# Minibinder design against a Chloroflexota VOC family protein

Target, a VOC family protein from Chloroflexota: MNHLRGLTIATINMRQMVRFYNAVFDARLKATASIGGQQFYGGAIGALELTLCPNEIAGVAAQQNRQQLRFEVSDIERVMGRGLACHGSEVNPIDEYAGAKVASLADPDGNTIEFVQLLP

Starting minibinder: RALDPVDVARLRRPDGSPLDPANIFLSLVDSDADDDVVLEQLSPTTYELPFRTGDWKGSIRFFDDPR

Computed backbone of the complex, before any changes:
Amino acid sequence: MNHLRGLTIATINMRQMVRFYNAVFDARLKATASIGGQQFYGGAIGALELTLCPNEIAGVAAQQNRQQLRFEVSDIERVMGRGLACHGSEVNPIDEYAGAKVASLADPDGNTIEFVQLLP
Amino acid sequence: RALDPVDVARLRRPDGSPLDPANIFLSLVDSDADDDVVLEQLSPTTYELPFRTGDWKGSIRFFDDPR
């Protein structure tokens, strides 16, 4: 069984990424370490540790990635609204399939995130 | 001790080949630096890692090509 302790996401839009993840996930990202004038931020999504790392320090140049996060949420309208208000963009609007609402956002770096709300 | 890199899971396709997710790095509970994580196959070019942490349930999908 895979129990994820933490995620580190490299980013080129740190300020916007901090606002986005705080708004969408209540991550409470705060400044932590600083290396070479580049600021790291740390917080959490529930029990999941979250770190935002500057691309330059992480050694990552690409704006696109080979991954997509997918989360079950209790209030997809609220999540989508908060993301759009805080530098996110809509990839797929909320739609309903087989007893669930599904939607997706892109974060400020263009990483896509899918949300699923299971309906009673 | 100096600021060390976070232990990062090494991701593998079901065929054992390594997958580089580029801008995301994962650490596991009880992780060992030598442990590999084998992803589930969703399609010929798409893979998945289901996860649970506290009250959050989700997964991470990985792709052979950048999105």

Nothing was measured in the lab: the structures were predicted, and each effect was judged by how the predicting model scored the interface.

## Trial 1

Two binder substitutions were made: serine 27 to valine and glycine 54 to phenylalanine. Ser27, in strand 1, had formed backbone hydrogen bonds with target Arg5 and Gly6, while loop residue Gly54 had grazed target Ala47.

The result was a poorer predicted binder. Val27 lay against target Leu4 without those bonds, Phe54 found no stable partner, and the binder shifted, breaking the hydrogen bonds of its Asn23. Disturbed strand pairing was the likely cost, though either substitution could have caused it.

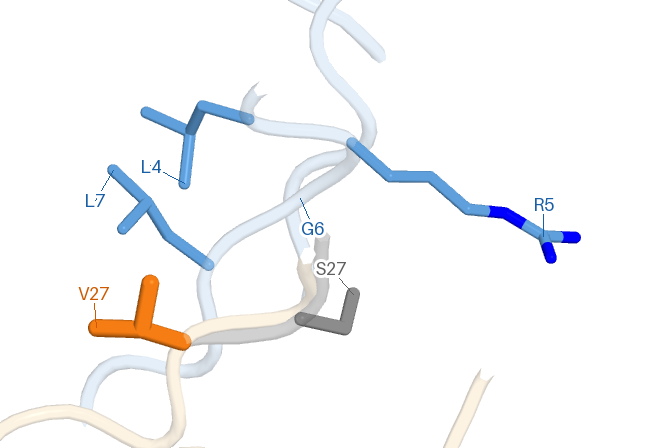
Serine 27 to valine, with the old side chain gray, the new one orange and target Leu4, Arg5, Gly6 and Leu7 blue. Dashes in these pictures mark polar contacts in a single prediction; the text counts only contacts that most of the models share.

## Trial 2

This trial changed leucine 28 to threonine and aspartate 65 to alanine. Binder Leu28, in strand 1, had rested on target Leu4, and loop residue Asp65 had brushed target Asn65 and Arg66.

The pair was predicted to be severely damaging. Both new residues made only glancing contact, and binder Asn23 lost its bonds to target Ala10, Gln67 and Asn111. Removing a hydrophobic contact may have loosened strand 1, but the two effects were not separated.

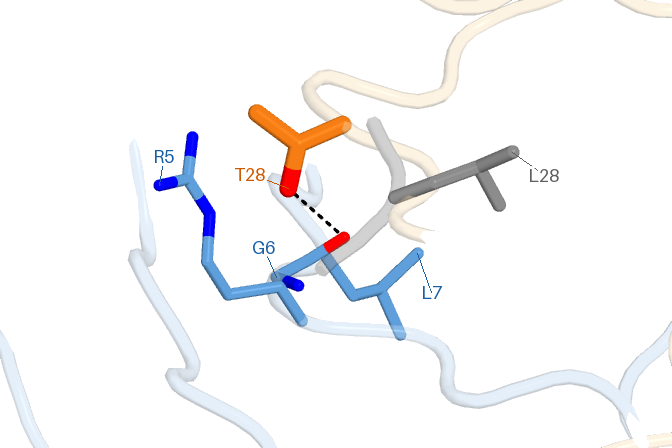
Leucine 28 to threonine near target Arg5, Gly6 and Leu7, with the old binder overlaid on the new pose.

## Trial 3

The substitutions were aspartate 7 to arginine and isoleucine 60 to methionine. Binder loop residue Asp7 had skimmed target Arg5, and Ile60, in strand 4, had packed against target Leu69.

They were predicted to be tolerated, without gain, and the parent stayed. Arg7 had no lasting contact, while Met60 still covered target Leu69, suggesting that another sizeable hydrophobic side chain could serve there.

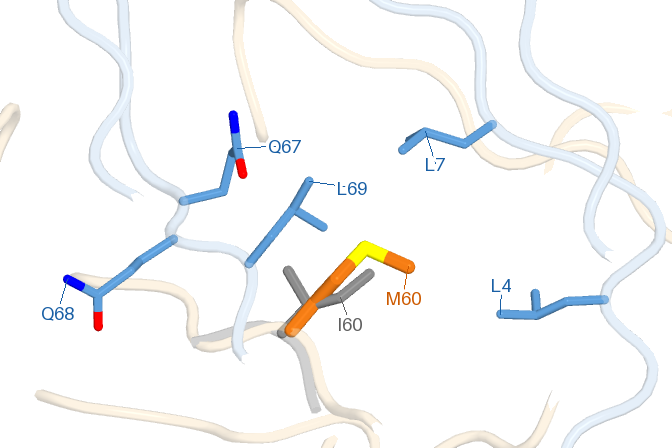
Isoleucine 60 to methionine beside target Leu4, Leu7 and Leu69.

## Trial 4

Four substitutions came together: isoleucine 24 to valine, proline 50 to phenylalanine, lysine 57 to arginine and aspartate 65 to serine. Binder Ile24, in strand 1, had nestled against target Leu7, Ile9 and Gln67, and Lys57, in strand 4, had paired with the backbone of target Glu72. Pro50 and Asp65 had been peripheral.

The set was computed to be highly unfavorable. The binder could not be placed reliably, leaving no contacts to explain why.

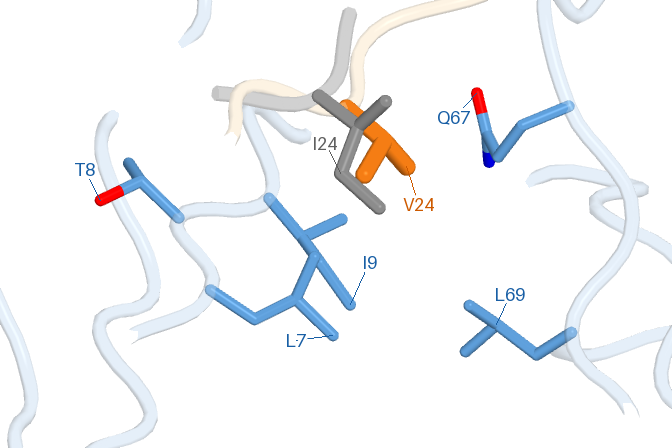
Isoleucine 24 to valine, shown with target Leu7, Ile9 and Gln67.

## Trial 5

This trial combined aspartate 20 to alanine, isoleucine 24 to glycine, serine 27 to tyrosine and phenylalanine 62 to leucine. Binder Asp20 had made a backbone hydrogen bond to target Arg66, Ile24 and Phe62 had both met target Gln67, and Ser27 had paired with target Arg5 and Gly6.

The design was inferior by the score. Leu62 still met target Gln67, but Ala20 and Gly24 made little contact, and Tyr27 leaned on target Leu4 and Leu7. Binder Leu26 and Leu28 took over the backbone bonds to target Thr8 and Gly6, suggesting that strand 1 had slipped out of register.

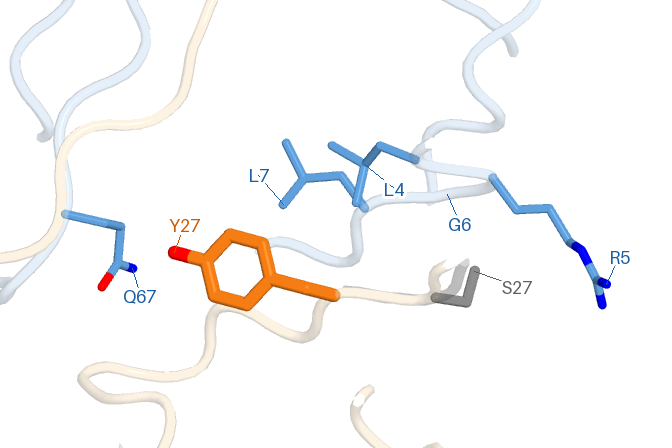
Serine 27 to tyrosine near target Leu4, Arg5, Gly6 and Leu7.

## Trial 6

The only substitution was serine 27 to histidine. Besides pairing with target Arg5 and Gly6, the serine had hydrogen-bonded through its side chain to the Gly6 backbone.

This gave a better predicted binder, which became the parent. His27 preserved the pairing, lay along target Arg5, Gly6 and Leu7, and hydrogen-bonded to target Thr8. Binder Asp7 also gained a salt bridge with target Arg5. The flat, polar ring probably added packing without disturbing the strand.

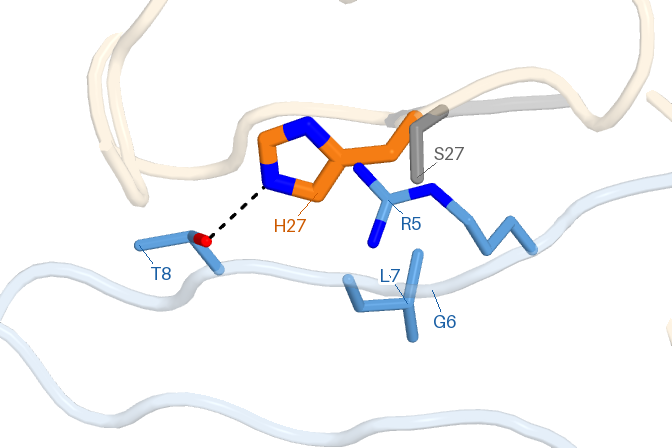
Serine 27 to histidine alongside target Arg5, Gly6, Leu7 and Thr8.

## Trial 7

Two binder loop residues changed, leucine 11 to valine and valine 29 to alanine. Leu11 had made no consistent contact, whereas Val29 had paired with the backbone of target His3 and touched target His3, Leu4 and Arg5.

The pair was computed to be neutral and was not kept. Ala29 retained only the backbone bond. New hydrogen bonds, including one from the backbone of binder Leu28 to target Arg5, may have offset the lost packing.

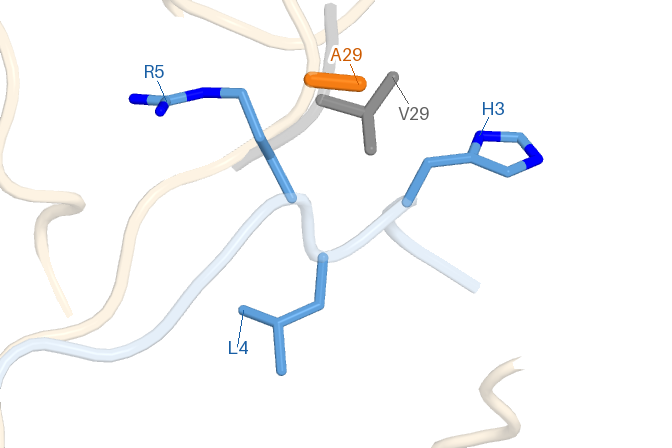
Valine 29 to alanine next to target His3, Leu4 and Arg5.

## Trial 8

In strand 1, the substitution was phenylalanine 25 to leucine. Binder Phe25 had paired with the backbone of target Thr8 and covered target Thr8, Ala58 and Val60.

The change was predicted to be damaging. Leu25 kept the backbone bond but lost the packing, so this patch seemed to need the breadth of a ring as well as hydrophobicity.

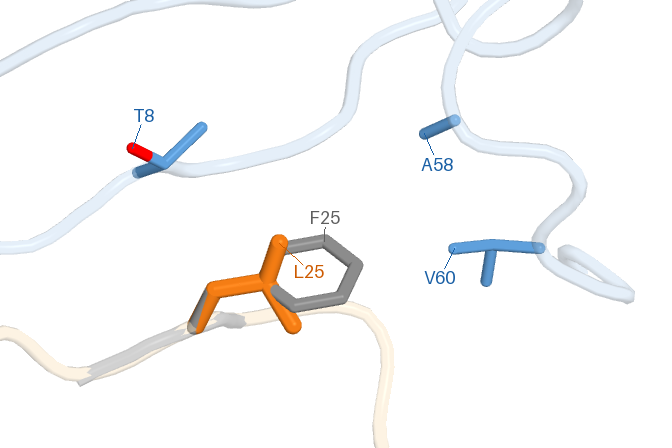
Phenylalanine 25 to leucine with target Thr8, Ala58 and Val60.

## Trial 9

The binder received aspartate 7 to asparagine, alanine 22 to methionine, isoleucine 24 to leucine and glycine 58 to alanine. Asp7 had formed the salt bridge with target Arg5, and Ile24 had contacted target Leu7, Ile9 and Gln67. Ala22, in a loop, and Gly58, in strand 4, had hardly reached the target.

The combination was computed to be favorable and became the parent. Met22 stretched along target loop residues Gln64, Asn65 and Arg66, Ala58 met target Phe71, and Leu24 held on to target Leu7 and Gln67. The added packing plausibly outweighed the lost salt bridge, although no single substitution could be credited.

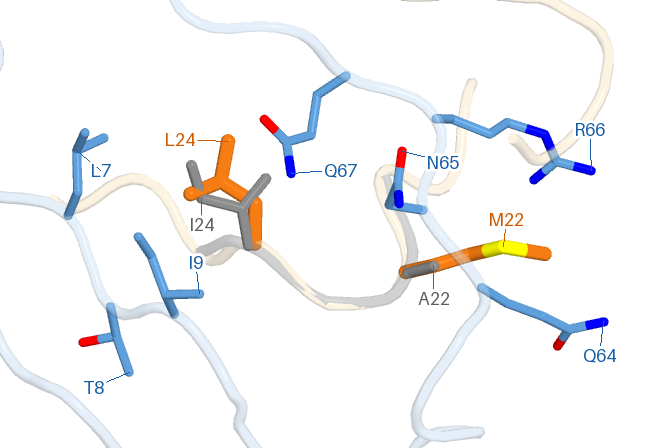
Isoleucine 24 to leucine and alanine 22 to methionine, with target Leu7, Ile9 and Gln64 through Gln67.

## Trial 10

This trial changed leucine 3 to isoleucine, aspartate 20 to asparagine, leucine 24 to phenylalanine and leucine 28 to valine. Binder Leu3 had touched target Cys53, Asp20 had bonded to target Arg66, and Leu24 had sat against target Leu7 and Gln67. Leu28 had made only light contact.

The design was a much poorer predicted binder. Val28 reached target Leu4, but Ile3 and Asn20 disengaged, Phe24 moved onto target Arg66, and binder Met22 lost its packing along that loop. The ring may have been too bulky for the leucine's site.

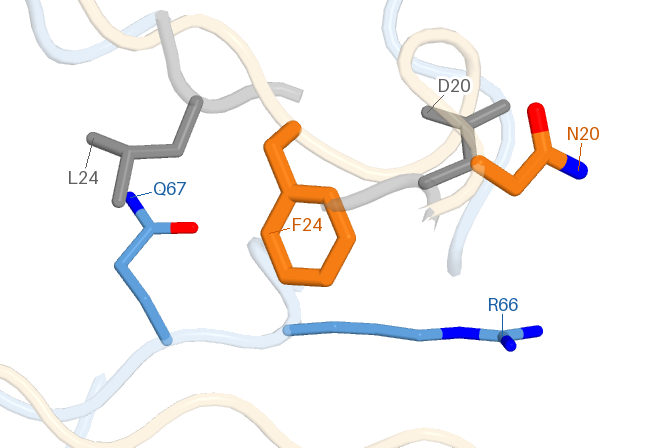
Leucine 24 to phenylalanine and aspartate 20 to asparagine near target Arg66 and Gln67, with the old binder superposed on the new pose.

## Trial 11

Adjacent binder residues changed, phenylalanine 63 to leucine and aspartate 64 to phenylalanine. Phe63, in strand 4, had lain across target Gln67 and Gln68, and both residues had made backbone bonds to target Arg66.

The result was far inferior by the score. Leu63 kept only its backbone pairing, Phe64 made no stable contact, and binder Asp20 and Pro66 lost hold of target Arg66. A weakened grip around that arginine probably contributed.

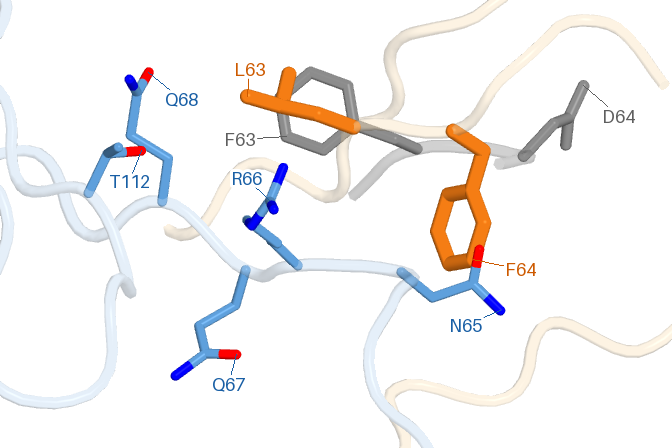
Phenylalanine 63 to leucine and aspartate 64 to phenylalanine beside target Asn65 through Gln68.

## Trial 12

The single substitution was asparagine 23 to valine. Binder Asn23, in strand 1, had paired with the backbone of target Ala10, touched target Asn65 and hydrogen-bonded to target Gln67 and Asn111.

Valine was predicted to be tolerated, with no advantage over the parent, which was retained. Only the backbone pairing survived, while binder Pro21 gained a backbone bond to target Arg66. The asparagine's side-chain bonds thus appeared dispensable, or readily compensated.

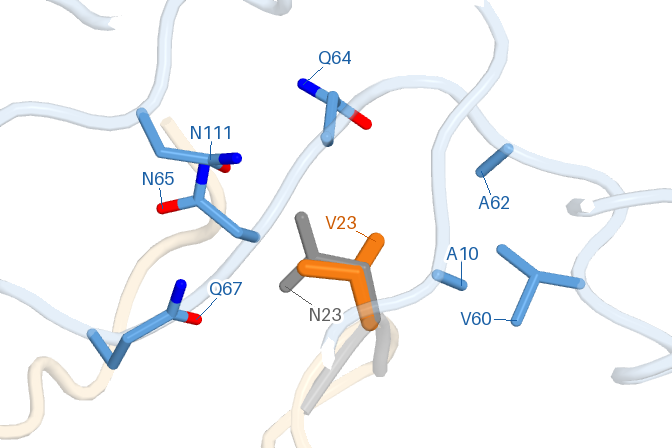
Asparagine 23 to valine among target Ala10, Asn65, Gln67 and Asn111.

## Trial 13

Leucine 11 to valine and valine 29 to alanine were applied to the current parent. Binder Leu11 had lacked a stable partner, and Val29 had paired with target His3 and rested on target His3 and Arg5.

The pair was predicted to be advantageous and was carried forward. Val11 stayed unengaged and Ala29 kept just the backbone bond, but binder Leu28 settled onto target Asn2 and Leu4, and binder Asp32 bonded to the target His3 backbone. The smaller alanine may have let its neighbors approach. The contrast with trial 7 suggested that the benefit depended on the surrounding sequence.

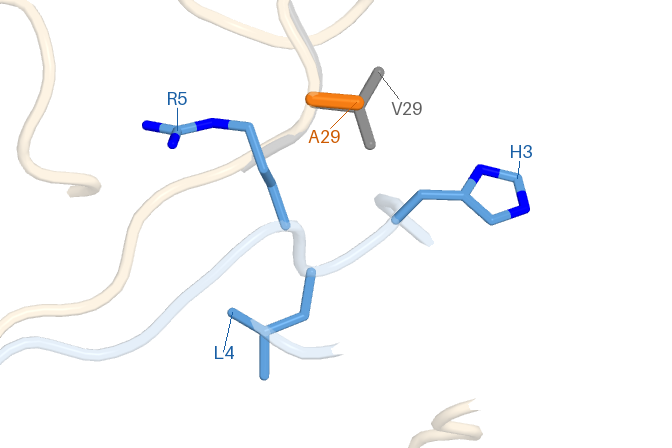
Valine 29 to alanine, shown with target His3, Leu4 and Arg5.

## Trial 14

The substitutions, both in binder loops, were proline 21 to tyrosine and proline 66 to glutamine. Pro21 had grazed target Asn65 through Gln67, and Pro66 had packed against target Gln64 and Arg66.

They were computed to be unfavorable. Tyr21 reached target Ala62 and Gln66 kept only target Gln64, while binder Met22, Leu26 and Leu28 each lost some packing. The rigid prolines may have helped hold these loops in shape.

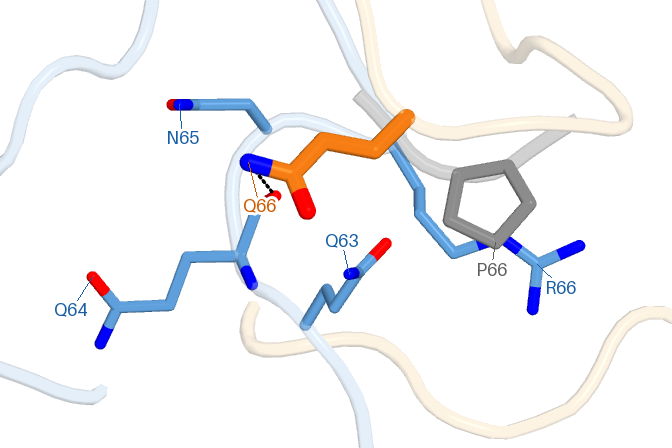
Proline 66 to glutamine beside target Gln63 through Arg66.

## Trial 15

This trial combined leucine 19 to methionine, tryptophan 56 to isoleucine, arginine 61 to asparagine and phenylalanine 63 to leucine. Binder Leu19 had touched target Arg66. In strand 4, Trp56 had covered target Phe25, Ile45 and Phe71, Arg61 had lain against target Arg70 and formed a salt bridge with target Glu114, and Phe63 had spanned target Gln67 and Gln68.

A poorer predicted binder resulted. Met19 preserved its contact, but Ile56 scarcely reached the target, and Asn61 and Leu63 made only backbone bonds. Lost aromatic packing and the missing salt bridge were both plausible causes.

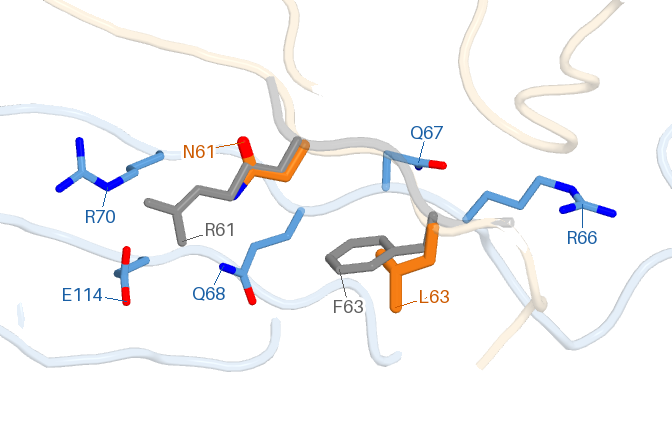
Arginine 61 to asparagine and phenylalanine 63 to leucine, with target Gln67, Gln68, Arg70 and Glu114.

## Trial 16

The substitutions were leucine 3 to tryptophan, leucine 28 to alanine, isoleucine 60 to valine and arginine 61 to leucine. Binder Leu3 had brushed target Ile35 and Ala58, Leu28 had met target Asn2 and Leu4, Ile60 had covered target Leu7 and Leu69, and Arg61 had engaged target Arg70 and Glu114.

The set was predicted to be damaging. Trp3 reached target Phe40, Cys53 and Ala58, but Ala28 made little contact, Val60 traded target Leu7 for Gln67, and Leu61 touched target Arg70 without the salt bridge. Losses along the strands apparently exceeded any gain from the tryptophan or from removing a positive charge beside target Arg70.

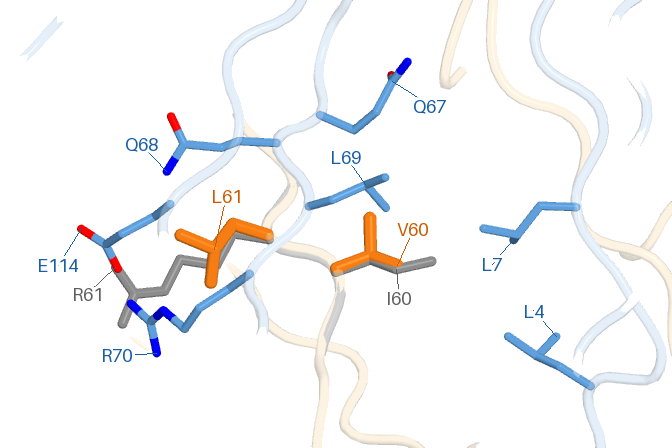
Arginine 61 to leucine and isoleucine 60 to valine near target Leu7, Leu69, Arg70 and Glu114.

## Best design and what the target wanted

The best design came from trial 13 and was a far better predicted binder than the start. It carried Asn7, Val11, Met22, Leu24, His27, Ala29 and Ala58.

Final sequence: RALDPVNVARVRRPDGSPLDPMNLFLHLADSDADDDVVLEQLSPTTYELPFRTGDWKASIRFFDDPR

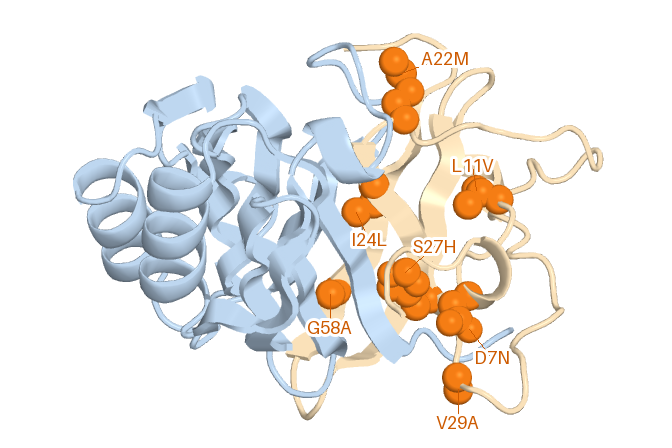
The whole final complex, with the target pale blue, the binder pale orange and side chains that differ from the start as orange spheres.

The predictions favored two binder strands paired backbone to backbone with the target: strand 1 along target Arg5 to Ala10, and strand 4 along target Arg66 to Glu72. Single substitutions gave the clearest evidence, supporting an aromatic ring at binder position 25 and a histidine, able both to pack and to hydrogen-bond, at 27. Position 23 did not need a polar side chain.

Combined substitutions pointed, less firmly, to leucine or isoleucine at binder position 24, leucine at 28 and a sizeable aliphatic residue at 60, covering target Leu4, Leu7 and Leu69. They also favored aromatics at binder positions 56 and 63, arginine at 61 facing target Glu114, methionine at 22, and alanine at 58 and, in the later background, at 29.

The predictions argued against disturbing the register of strand 1, trimming the interface aromatics, or loosening the hold of binder Asp20, Met22, Asp64 and Pro66 on the target loop around Arg66.